Designing an antibody Fv against a MarR family protein from Streptosporangiales

Target sequence: MSELDHGIADLNGDQAAVFQAVSYLESGPAGPGDLEQIARRAGLDRERASRALDELMGPLGLVTAVEDPNSARGHAVYRVQSLG

Starting design: VH: EVQLLESGGGLVQPGGSLRLSCAASGFTFDESFMSWVRQAPGKGLEWVSSIGITGSVTYYADSVKGRFTISRDNSKNTLYLQMNSLRAEDTAVYYCARPFGFGSPNDIGIYVWGQGTTVTVSS VL: QAVLTQPASLSASPGASASLTCTLRSGFSVGKYSIYWYQQKPGSPPQYLLRYISDSNKQQGSGVPSRFSGSKDASANAGILLISGLQSEDEADYYCMINDKNKFVFGGGTKLTVL

Backbone model:
């Protein structure tokens, strides 16, 4: 069993929905999604999506935010954490 | 255009309390991880605390754990640091900081710093 | 506990190069971390200079001259800030930083003097 399989198996419903939304949007033609797109895809309101995202980026370590601090004036976008 | 403005510093006796505020503008605050970093006079930078985008996930340096509480009010775009049981070694300039991530493990750094607010703990 | 160690001071002549080291405690591999560098002038907050993880994954801060560059010395387990073509305005304190499991760790800082 890979460590990734174990980590995903421990996700609660909101965390699983948000993780799947992040992955789905990142694979799509428009690229990684922002919080509004992730919440909509996960079927969650913004607050529930944000709370799941906090856990996924922090203790779980499965998602990361991407923003270019030199040119970015918009929202962060979110990707599945690189294993490399 | 991104601005972080700290306030609430001052002179306080040992054992006292103080609450710092950081007014944020020019970015989407409720999508930003936030931090406090301090610098004692003539000394280096010391990370104090960080908070997740909703406030439900928090992190503290061992030197302040149990005495300091980080919080945020996303409706007011404001970050807070409640400092209790203050000691002389807490004397420092306190900076509000905005970290950014770039998609790799342990790839979070501080890109924007506030101007700082000075806390002096002295009898 | 991750710890970053920097020399307290360094001097170099205008036009020369300065190589500022940031050594990570044994038991931690510099190769696994992005090394962040900050410049601080007296009376001012720190300013972001650049980050370096590899030649293919690095970032220069906005407005930071290209004469500032990052690298790593794996044999010394250290991050390196190289400042070439030193100018008098480069005189400042320089800090390195890593993020270790959502906790920031700063080096002690190096005071660079340009004589």
């Amino acid at each position: 069993m890979s460590e990734l399989d174990h980590g995903i198996a421990d996700l609660n419903g909101d965390q699983a929905a948000v993780f799947q939304a992040v992955s789905y949007l990142e694979s799509g033609p428009a690229g990684p999604g922002d919080l509004e797109q992730i919440a909509r895809r996960a079927g969650l309101d913004r607050e529930r999506a944000s709370r799941a995202l906090d856990e996924l980026m922090g203790p779980l370590g499965l998602v990361t935010a991407v923003e270019d601090p030199n040119s970015a004036r918009g929202h962060a976008v979110y990707r599945v954490q690189s294993l490399g | 255009e991104v601005q972080l403005l700290e306030s609430g510093g001052g002179l306080v006796q040992p054992g006292g309390s103080l609450r710092l505020s950081c007014a944020a503008s020019g970015f989407t605050f409720d999508e930003s991880f936030m931090s406090w970093v301090r610098q004692a006079p003539g000394k280096g930078l010391e990370w104090v605390s960080s908070i997740g985008i909703t406030g439900s996930v928090t992190y503290y340096a061992d030197s302040v754990k149990g005495r300091f509480t980080i919080s945020r009010d996303n409706s007011k775009n404001t970050l807070y640091l409640q400092m209790n049981s203050l000691r002389a070694e807490d004397t420092a300039v306190y900076y509000c900081a905005r970290p950014f991530g770039f998609g790799s493990p342990n790839d979070i750094g501080i890109y924007v710093w506030g101007q700082g607010t000075t806390v002096t703990v002295s009898s | 506990q991750a710890v970053l160690t920097q020399p307290a001071s360094l001097s170099a002549s205008p036009g020369a190069s300065a190589s500022l080291t940031c050594t990570l405690r044994s038991g931690f591999s510099v190769g696994k971390y992005s090394i962040y560098w900050y410049q601080q002038k007296p009376g001012s907050p720190p300013q972001y200079l650049l980050r370096y993880i590899s030649d293919s994954n690095k970032q220069q801060g906005s407005g930071v001259p290209s004469r500032f560059s990052g690298s790593k010395d794996a044999s010394a387990n250290a991050g390196i800030l190289l400042i070439s073509g030193l100018q008098s305005e480069d005189e400042a304190d320089y800090y390195c930083m890593i993020n270790d499991k959502n906790k920031f760790v700063f080096g002690g800082g190096t005071k660079l003097t340009v004589l």

The site includes a helical stretch of the target from R46 to P59, strand residues T64 to V66, Y78 and R79, and the loop from E67 to A76, together with L35, Q81 and S82. Binder residues are marked heavy or light, and numbering runs sequentially along each chain.

All structures and binding effects here are computed, not measured. Each candidate is built from the best design so far, called the parent, and compared with it.

1. Heavy V57 in CDR-H2 rests against target D54 and P59, and heavy Y111 in CDR-H3 against target P69. Which direction does binding move with V to G at position 57 and Y to R at position 111? Prediction: Sharply downward. The model cannot place this candidate reliably. Losing nonpolar contact at two separate patches may be the cause, but the edits cannot be judged individually.

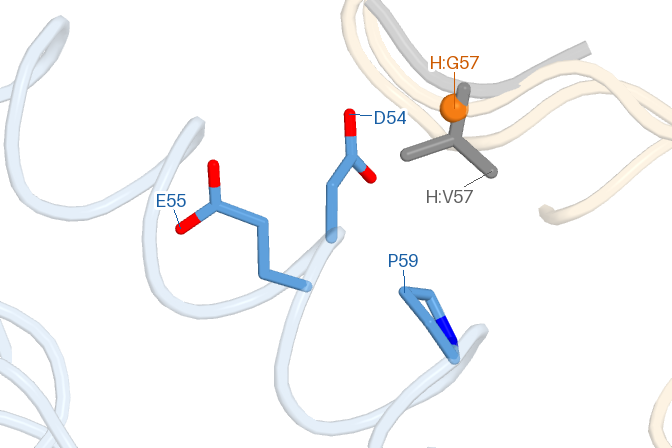
Heavy V to G at position 57 beside target D54, E55 and P59, with the old side chain gray, the new one orange and target residues blue. Each close-up shows one of several predicted models, with close polar atoms joined by dashes; only those that persist from model to model count as bonds in the text.

2. Heavy D30 in CDR-H1 forms a salt bridge with target R46. Which direction does affinity move with D to E at position 30? Prediction: Steeply downward. No dependable bound arrangement emerges. Since the charge is unchanged, the extra methylene may put the carboxylate where it fits poorly.

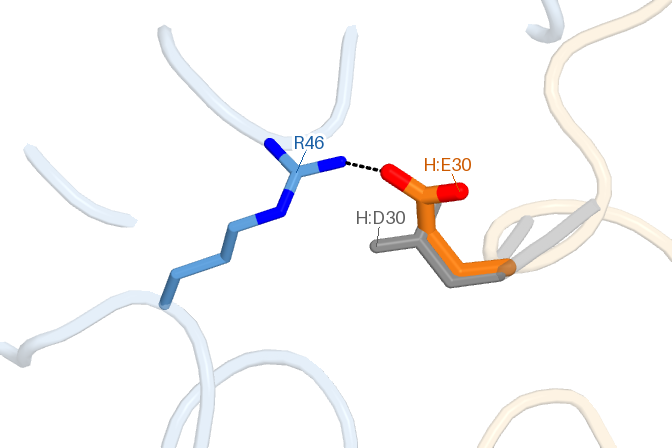
Heavy D to E at position 30, with target R46.

3. Heavy F100 in CDR-H3 lies against target E67 and P69. Does binding survive F to M at position 100 intact? Prediction: Yes, essentially unchanged. Methionine keeps the contact with target E67 and gives up P69, suggesting that a flexible nonpolar chain can stand in for the ring. The edit is not kept.

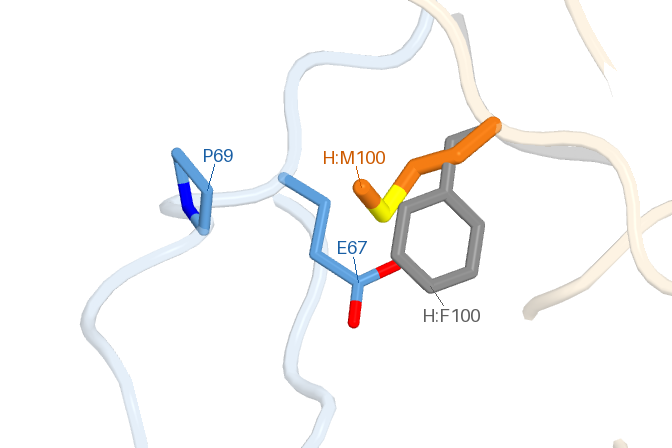
Heavy F to M at position 100, with target E67 and P69.

4. Heavy P99 in CDR-H3 has no lasting contact with the target. Is complex formation favoured or disfavoured by P to L at position 99? Prediction: Disfavoured. Leucine makes no lasting contact either, so the contacts do not explain the loss. Proline's restricted backbone may help shape the loop.

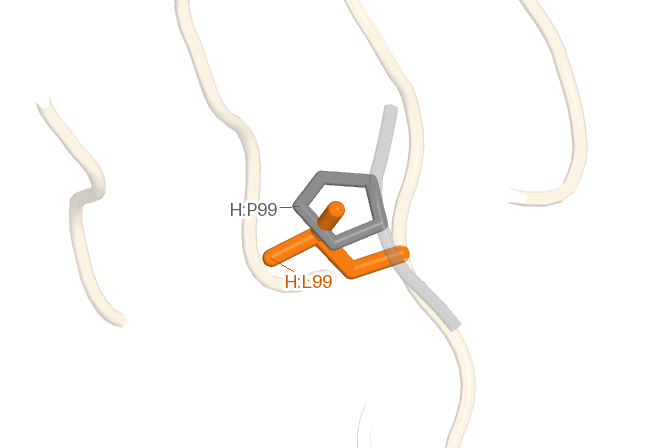
Heavy P to L at position 99, with no target residue near enough to draw.

5. Heavy V57 touches target D54 and P59, while heavy F100 touches target E67 and P69. Does pairing V to A at position 57 with F to M at position 100 reduce affinity? Prediction: Yes, greatly. The complex can no longer be modelled with confidence. Methionine alone is neutral in candidate 3, so suspicion falls on alanine, which, like glycine, may be too small to replace valine's branched side chain.

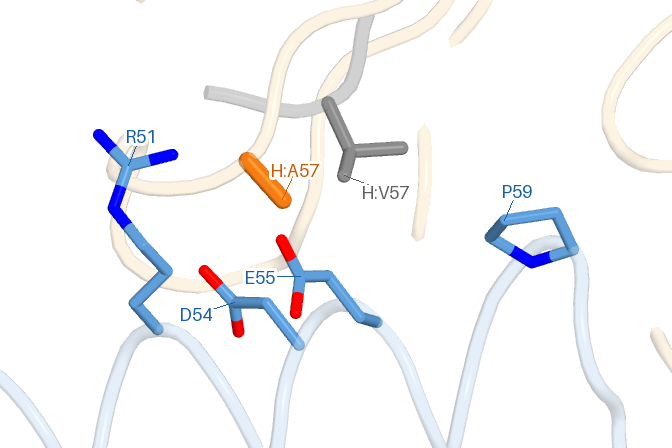
Heavy V to A at position 57, with target R51, D54, E55 and P59.

6. Heavy G103 in CDR-H3 grazes target T64, A65, V66, R79 and S82. Would a candidate with G to F at position 103 be preferred over the parent for engaging the target? Prediction: No, the parent binds better. The ring settles against target R79 and heavy R98 gains a hydrogen bond to the backbone of target G74, but heavy F100 leaves target P69. The added bulk probably displaces the loop.

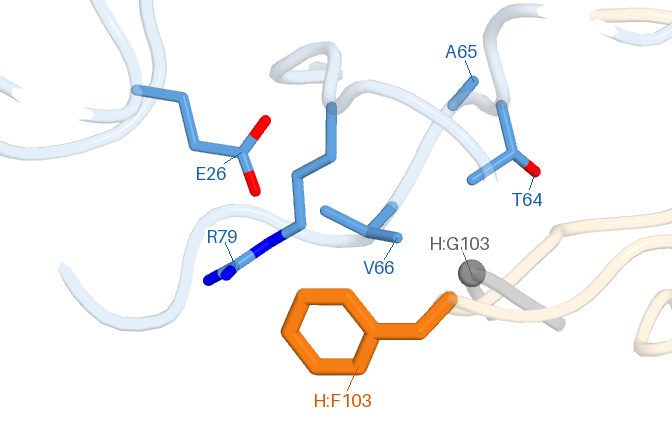
Heavy G to F at position 103, with target E26, T64, A65, V66 and R79.

7. Heavy E31 in CDR-H1 touches target L35, forms a salt bridge with R46, and hydrogen bonds to H75 and the backbone of A76. Which direction does binding move with E to D at position 31? Prediction: Downward. Aspartate touches target L35 and H75, keeps the A76 bond and bonds to Y78 through its own backbone. The salt bridge and the H75 hydrogen bond disappear, likely because the shorter chain lacks the reach.

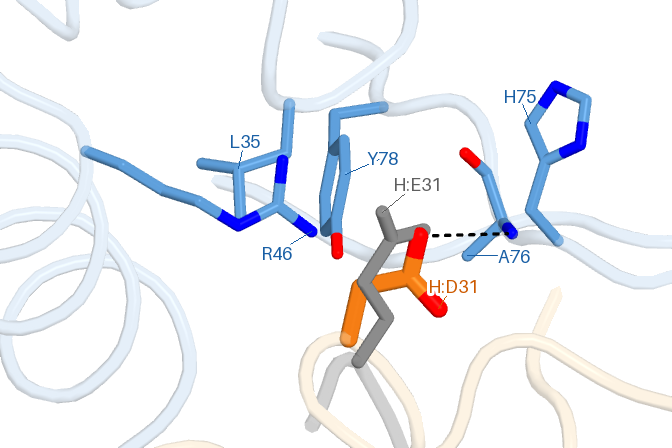
Heavy E to D at position 31, with target L35, R46, H75, A76 and Y78.

8. Heavy F102 in CDR-H3 only brushes target A65, V66 and E67. Which direction does affinity move with F to H at position 102? Prediction: Nowhere; it stays about level. Histidine leans on target P69, so this position seems to accept either ring. The parent keeps phenylalanine.

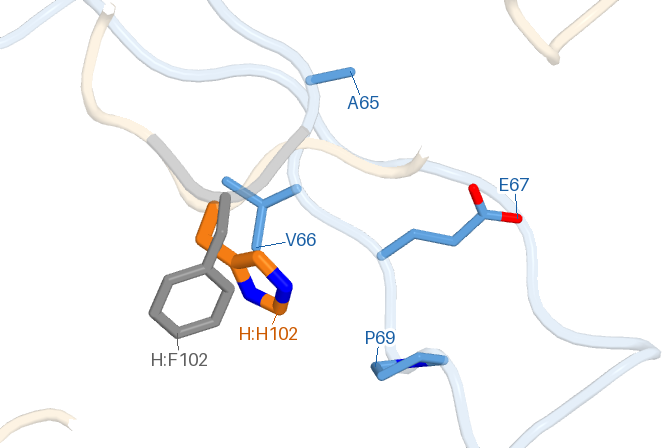
Heavy F to H at position 102, with target A65, V66, E67 and P69.

9. Heavy G55 in CDR-H2 makes only glancing contact with target D54. Does binding survive G to D at position 55 intact? Prediction: Yes, and it improves. Aspartate forms a salt bridge with target R51. The gain plausibly comes from offering this helix arginine an opposite charge where glycine has no side chain. This candidate becomes the parent.

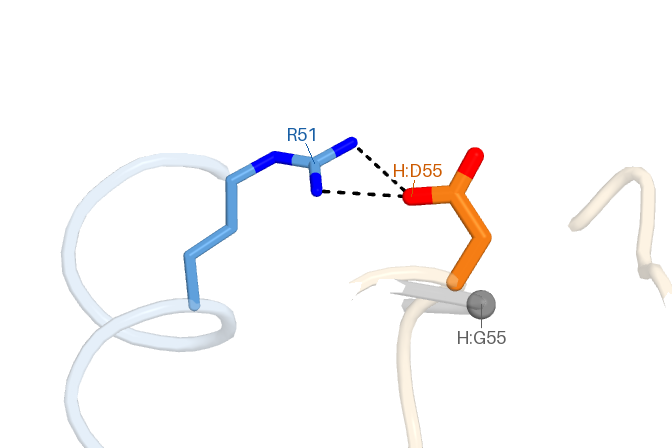
Heavy G to D at position 55, with target R51.

10. In CDR-H3, heavy G103 skims target T64, A65 and V66, and heavy P105 sits against target Q81. Is complex formation favoured or disfavoured by G to Y at position 103 with P to S at position 105? Prediction: Disfavoured. Tyrosine hardly reaches target T64, serine only grazes Q81, and heavy G101 loses its backbone hydrogen bond with target E67. A change in loop shape would fit both this result and candidate 6, though either edit could contribute.

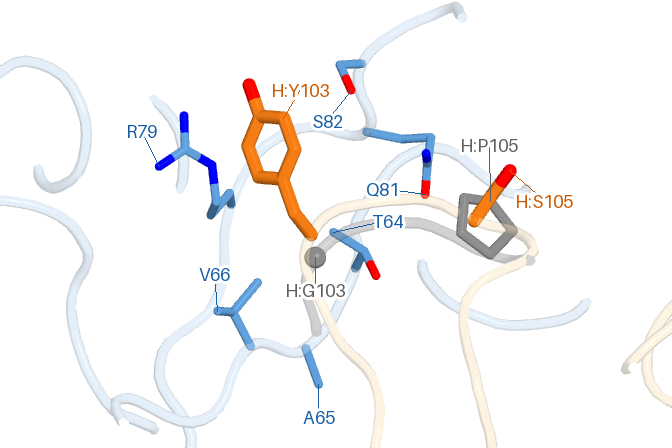
Heavy G to Y at position 103 and P to S at position 105, with target T64, A65, V66, R79, Q81 and S82.

11. In this parent, heavy E31 touches target L35 and H75, pairs with R46 and hydrogen bonds to the backbone of A76. Does E to L at position 31 reduce affinity? Prediction: Yes, severely. Leucine retains only the contact with target L35, and heavy S56 loses its hydrogen bond to target D54. Nonpolar contact apparently cannot replace the carboxylate's polar interactions.

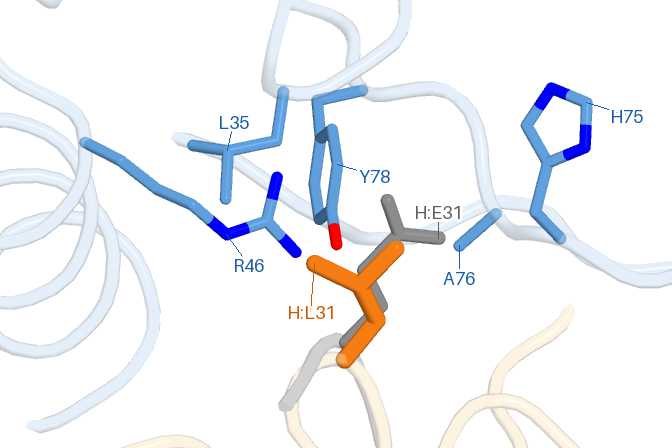
Heavy E to L at position 31, with target L35, R46, H75, A76 and Y78.

12. In CDR-H2, heavy I53 nestles against target S50, L53, D54 and M57, and heavy T54 against target S50 and R51. Both backbones hydrogen bond to target D54, as does the threonine hydroxyl. Would a candidate with I to Y at position 53 and T to P at position 54 be preferred over the parent? Prediction: No, the parent binds far better. The candidate's placement is uncertain. Tyrosine may crowd the helix, and proline has neither a backbone NH nor a hydroxyl to donate, but their effects cannot be separated.

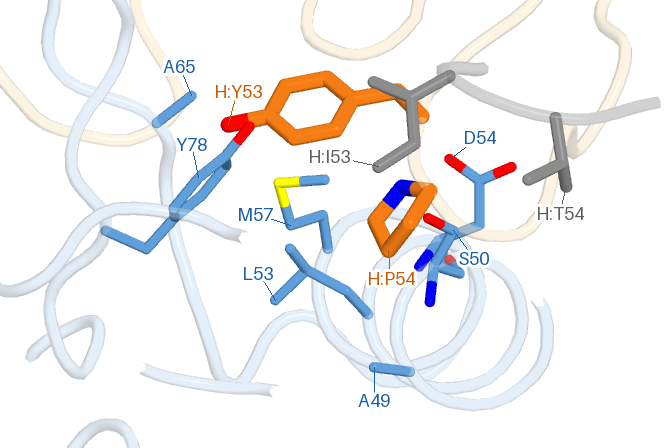
Heavy I to Y at position 53 and T to P at position 54, overlaid on the parent's pose, with target A49, S50, L53, D54, M57, A65 and Y78.

13. With aspartate now at heavy position 55, heavy F100 rests on target E67 alone. Which direction does binding move with F to M at position 100? Prediction: Nowhere; it stays roughly flat. Methionine reaches target E67, P69 and A72, yet the wider contact brings no clear computed gain. As in candidate 3, the side chains seem interchangeable, and phenylalanine stays.

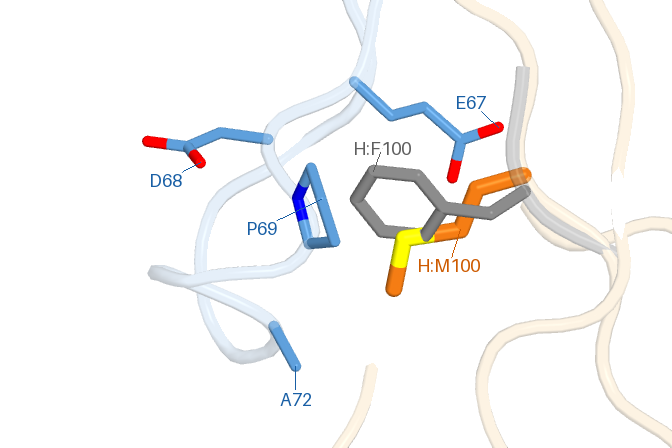
Heavy F to M at position 100, with target E67, D68, P69 and A72.

14. In CDR-H2, heavy G52 lightly touches target D54, and heavy D55 pairs with target R51. Which direction does affinity move with G to A at position 52 and D to N at position 55? Prediction: Far downward. Alanine meets target D54, but asparagine holds no stable contact. Heavy I53 also loses target L53 and M57, and heavy S56 its bond to target D54. Removing the charge probably matters, given candidate 9, though alanine's share is unknown.

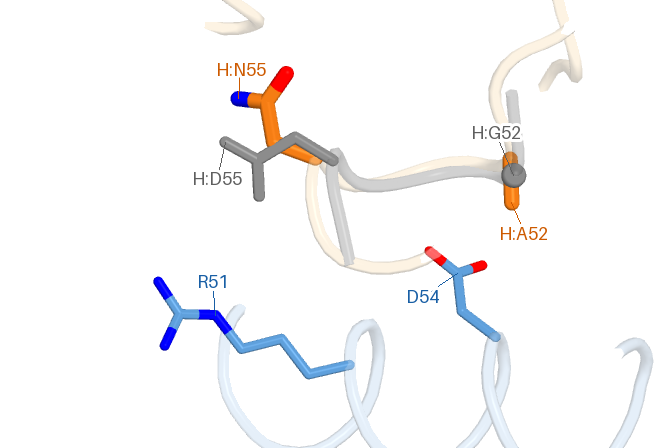
Heavy G to A at position 52 and D to N at position 55, with target R51 and D54.

15. Heavy D30 still forms its salt bridge with target R46. Does binding survive D to Q at position 30 intact? Prediction: No, it weakens. Glutamine scarcely meets target R46, heavy E31 loses both target L35 and its own bridge to R46, and heavy I53 loses target L53. Together with candidate 2, this suggests that the position needs a side chain both short and acidic.

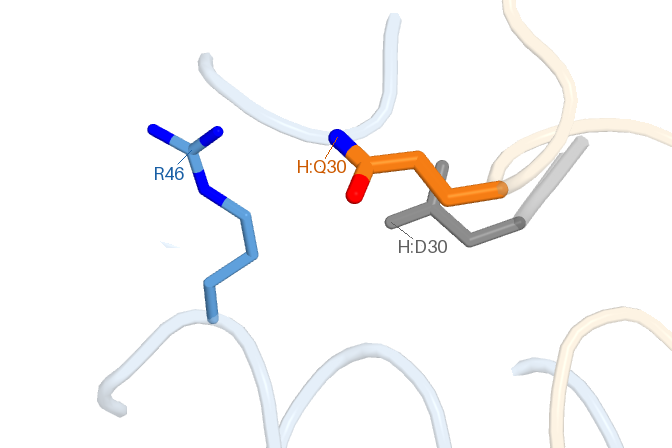
Heavy D to Q at position 30, with target R46.

16. Heavy G52 just brushes target D54, and heavy G101 in CDR-H3 shares a backbone-to-backbone hydrogen bond with target E67. Is complex formation favoured or disfavoured by G to L at position 52 with G to F at position 101? Prediction: Favoured. Leucine presses against target D54. Phenylalanine covers target A65, while its backbone keeps the existing bond and also engages the E67 side chain. Packing against target D54 shifts from heavy I53 to heavy T54, and heavy P105 leaves target Q81. Filling unused space may explain the gain, though neither edit can be credited alone. This candidate becomes the parent.

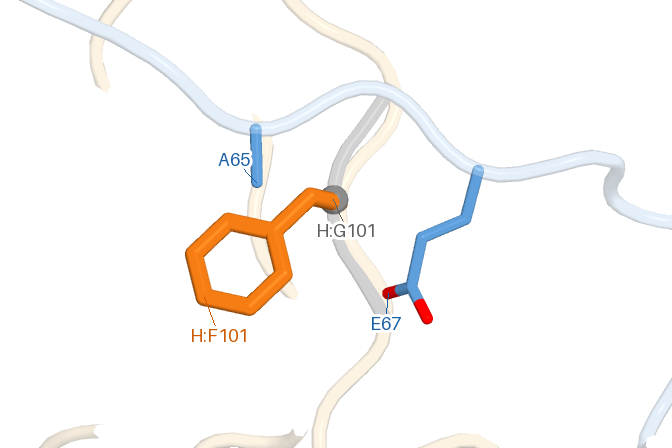
Heavy G to F at position 101, with target A65 and E67.

17. Heavy E31 touches target L35, pairs with R46 and hydrogen bonds to H75 and the A76 backbone. Heavy T54 lies against target S50, R51 and D54, bonding to the last through backbone and hydroxyl. Does combining E to Q at position 31 with T to E at position 54 reduce affinity? Prediction: Yes, by a wide margin. Glutamine keeps only target L35. The new glutamate bonds to target S50 and pairs with R51, but lies near the like-charged E47 and keeps only the backbone bond to D54. Heavy S56 loses its bond to target D54, while heavy T28 gains one to the backbone of target R73. Lost bonds and repulsion probably outweigh the gains, with each edit's part unresolved.

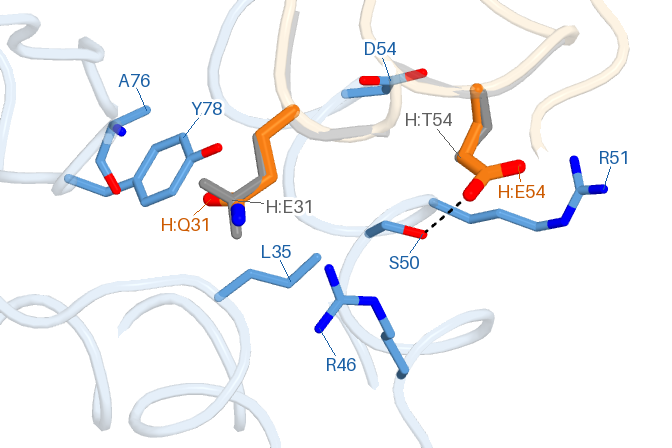
Heavy E to Q at position 31 and T to E at position 54, with target L35, R46, S50, R51, D54, A76 and Y78.

The best design overall is candidate 16, whose heavy chain carries G to L at position 52, G to D at position 55 and G to F at position 101. It is predicted to bind far better than the starting design, with a confidently modelled interface.

Final design: VH: EVQLLESGGGLVQPGGSLRLSCAASGFTFDESFMSWVRQAPGKGLEWVSSILITDSVTYYADSVKGRFTISRDNSKNTLYLQMNSLRAEDTAVYYCARPFFFGSPNDIGIYVWGQGTTVTVSS VL: QAVLTQPASLSASPGASASLTCTLRSGFSVGKYSIYWYQQKPGSPPQYLLRYISDSNKQQGSGVPSRFSGSKDASANAGILLISGLQSEDEADYYCMINDKNKFVFGGGTKLTVL

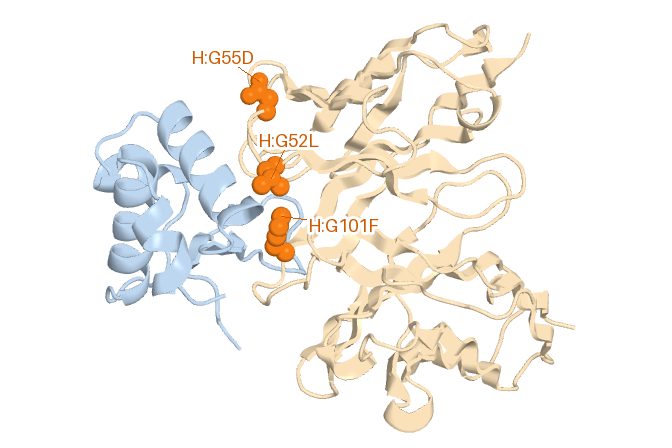
The whole final complex, with the target pale blue, the binder pale orange and side chains that differ from the start as orange spheres.

The predictions favour an interface carried by the heavy chain, with acids facing the target's arginines. Heavy D30 and E31 pair with target R46, and heavy D55 with target R51. Length appears to matter alongside charge: aspartate suits heavy position 30 and glutamate suits position 31.

Along the helix, they favour surrounding target D54 with hydrogen bond donors, from heavy T54, S56 and the I53 backbone, among branched nonpolar side chains at heavy positions 52, 53 and 57.

In CDR-H3, heavy R98 and the backbone of heavy F101 hold target E67, while the F101 ring covers target A65. The support for heavy L52 and F101 applies to them as a pair. Heavy F100, heavy F102 and light Q59 meet target P69, and methionine at heavy position 100 or histidine at 102 is tolerated.

The predictions argue against resizing or neutralising the CDR-H1 acids, shrinking heavy V57, replacing heavy P99 with leucine, or putting a large ring at heavy G103. On the less direct evidence of paired edits, they also discourage removing the charge of heavy D55 or disturbing heavy I53 and T54.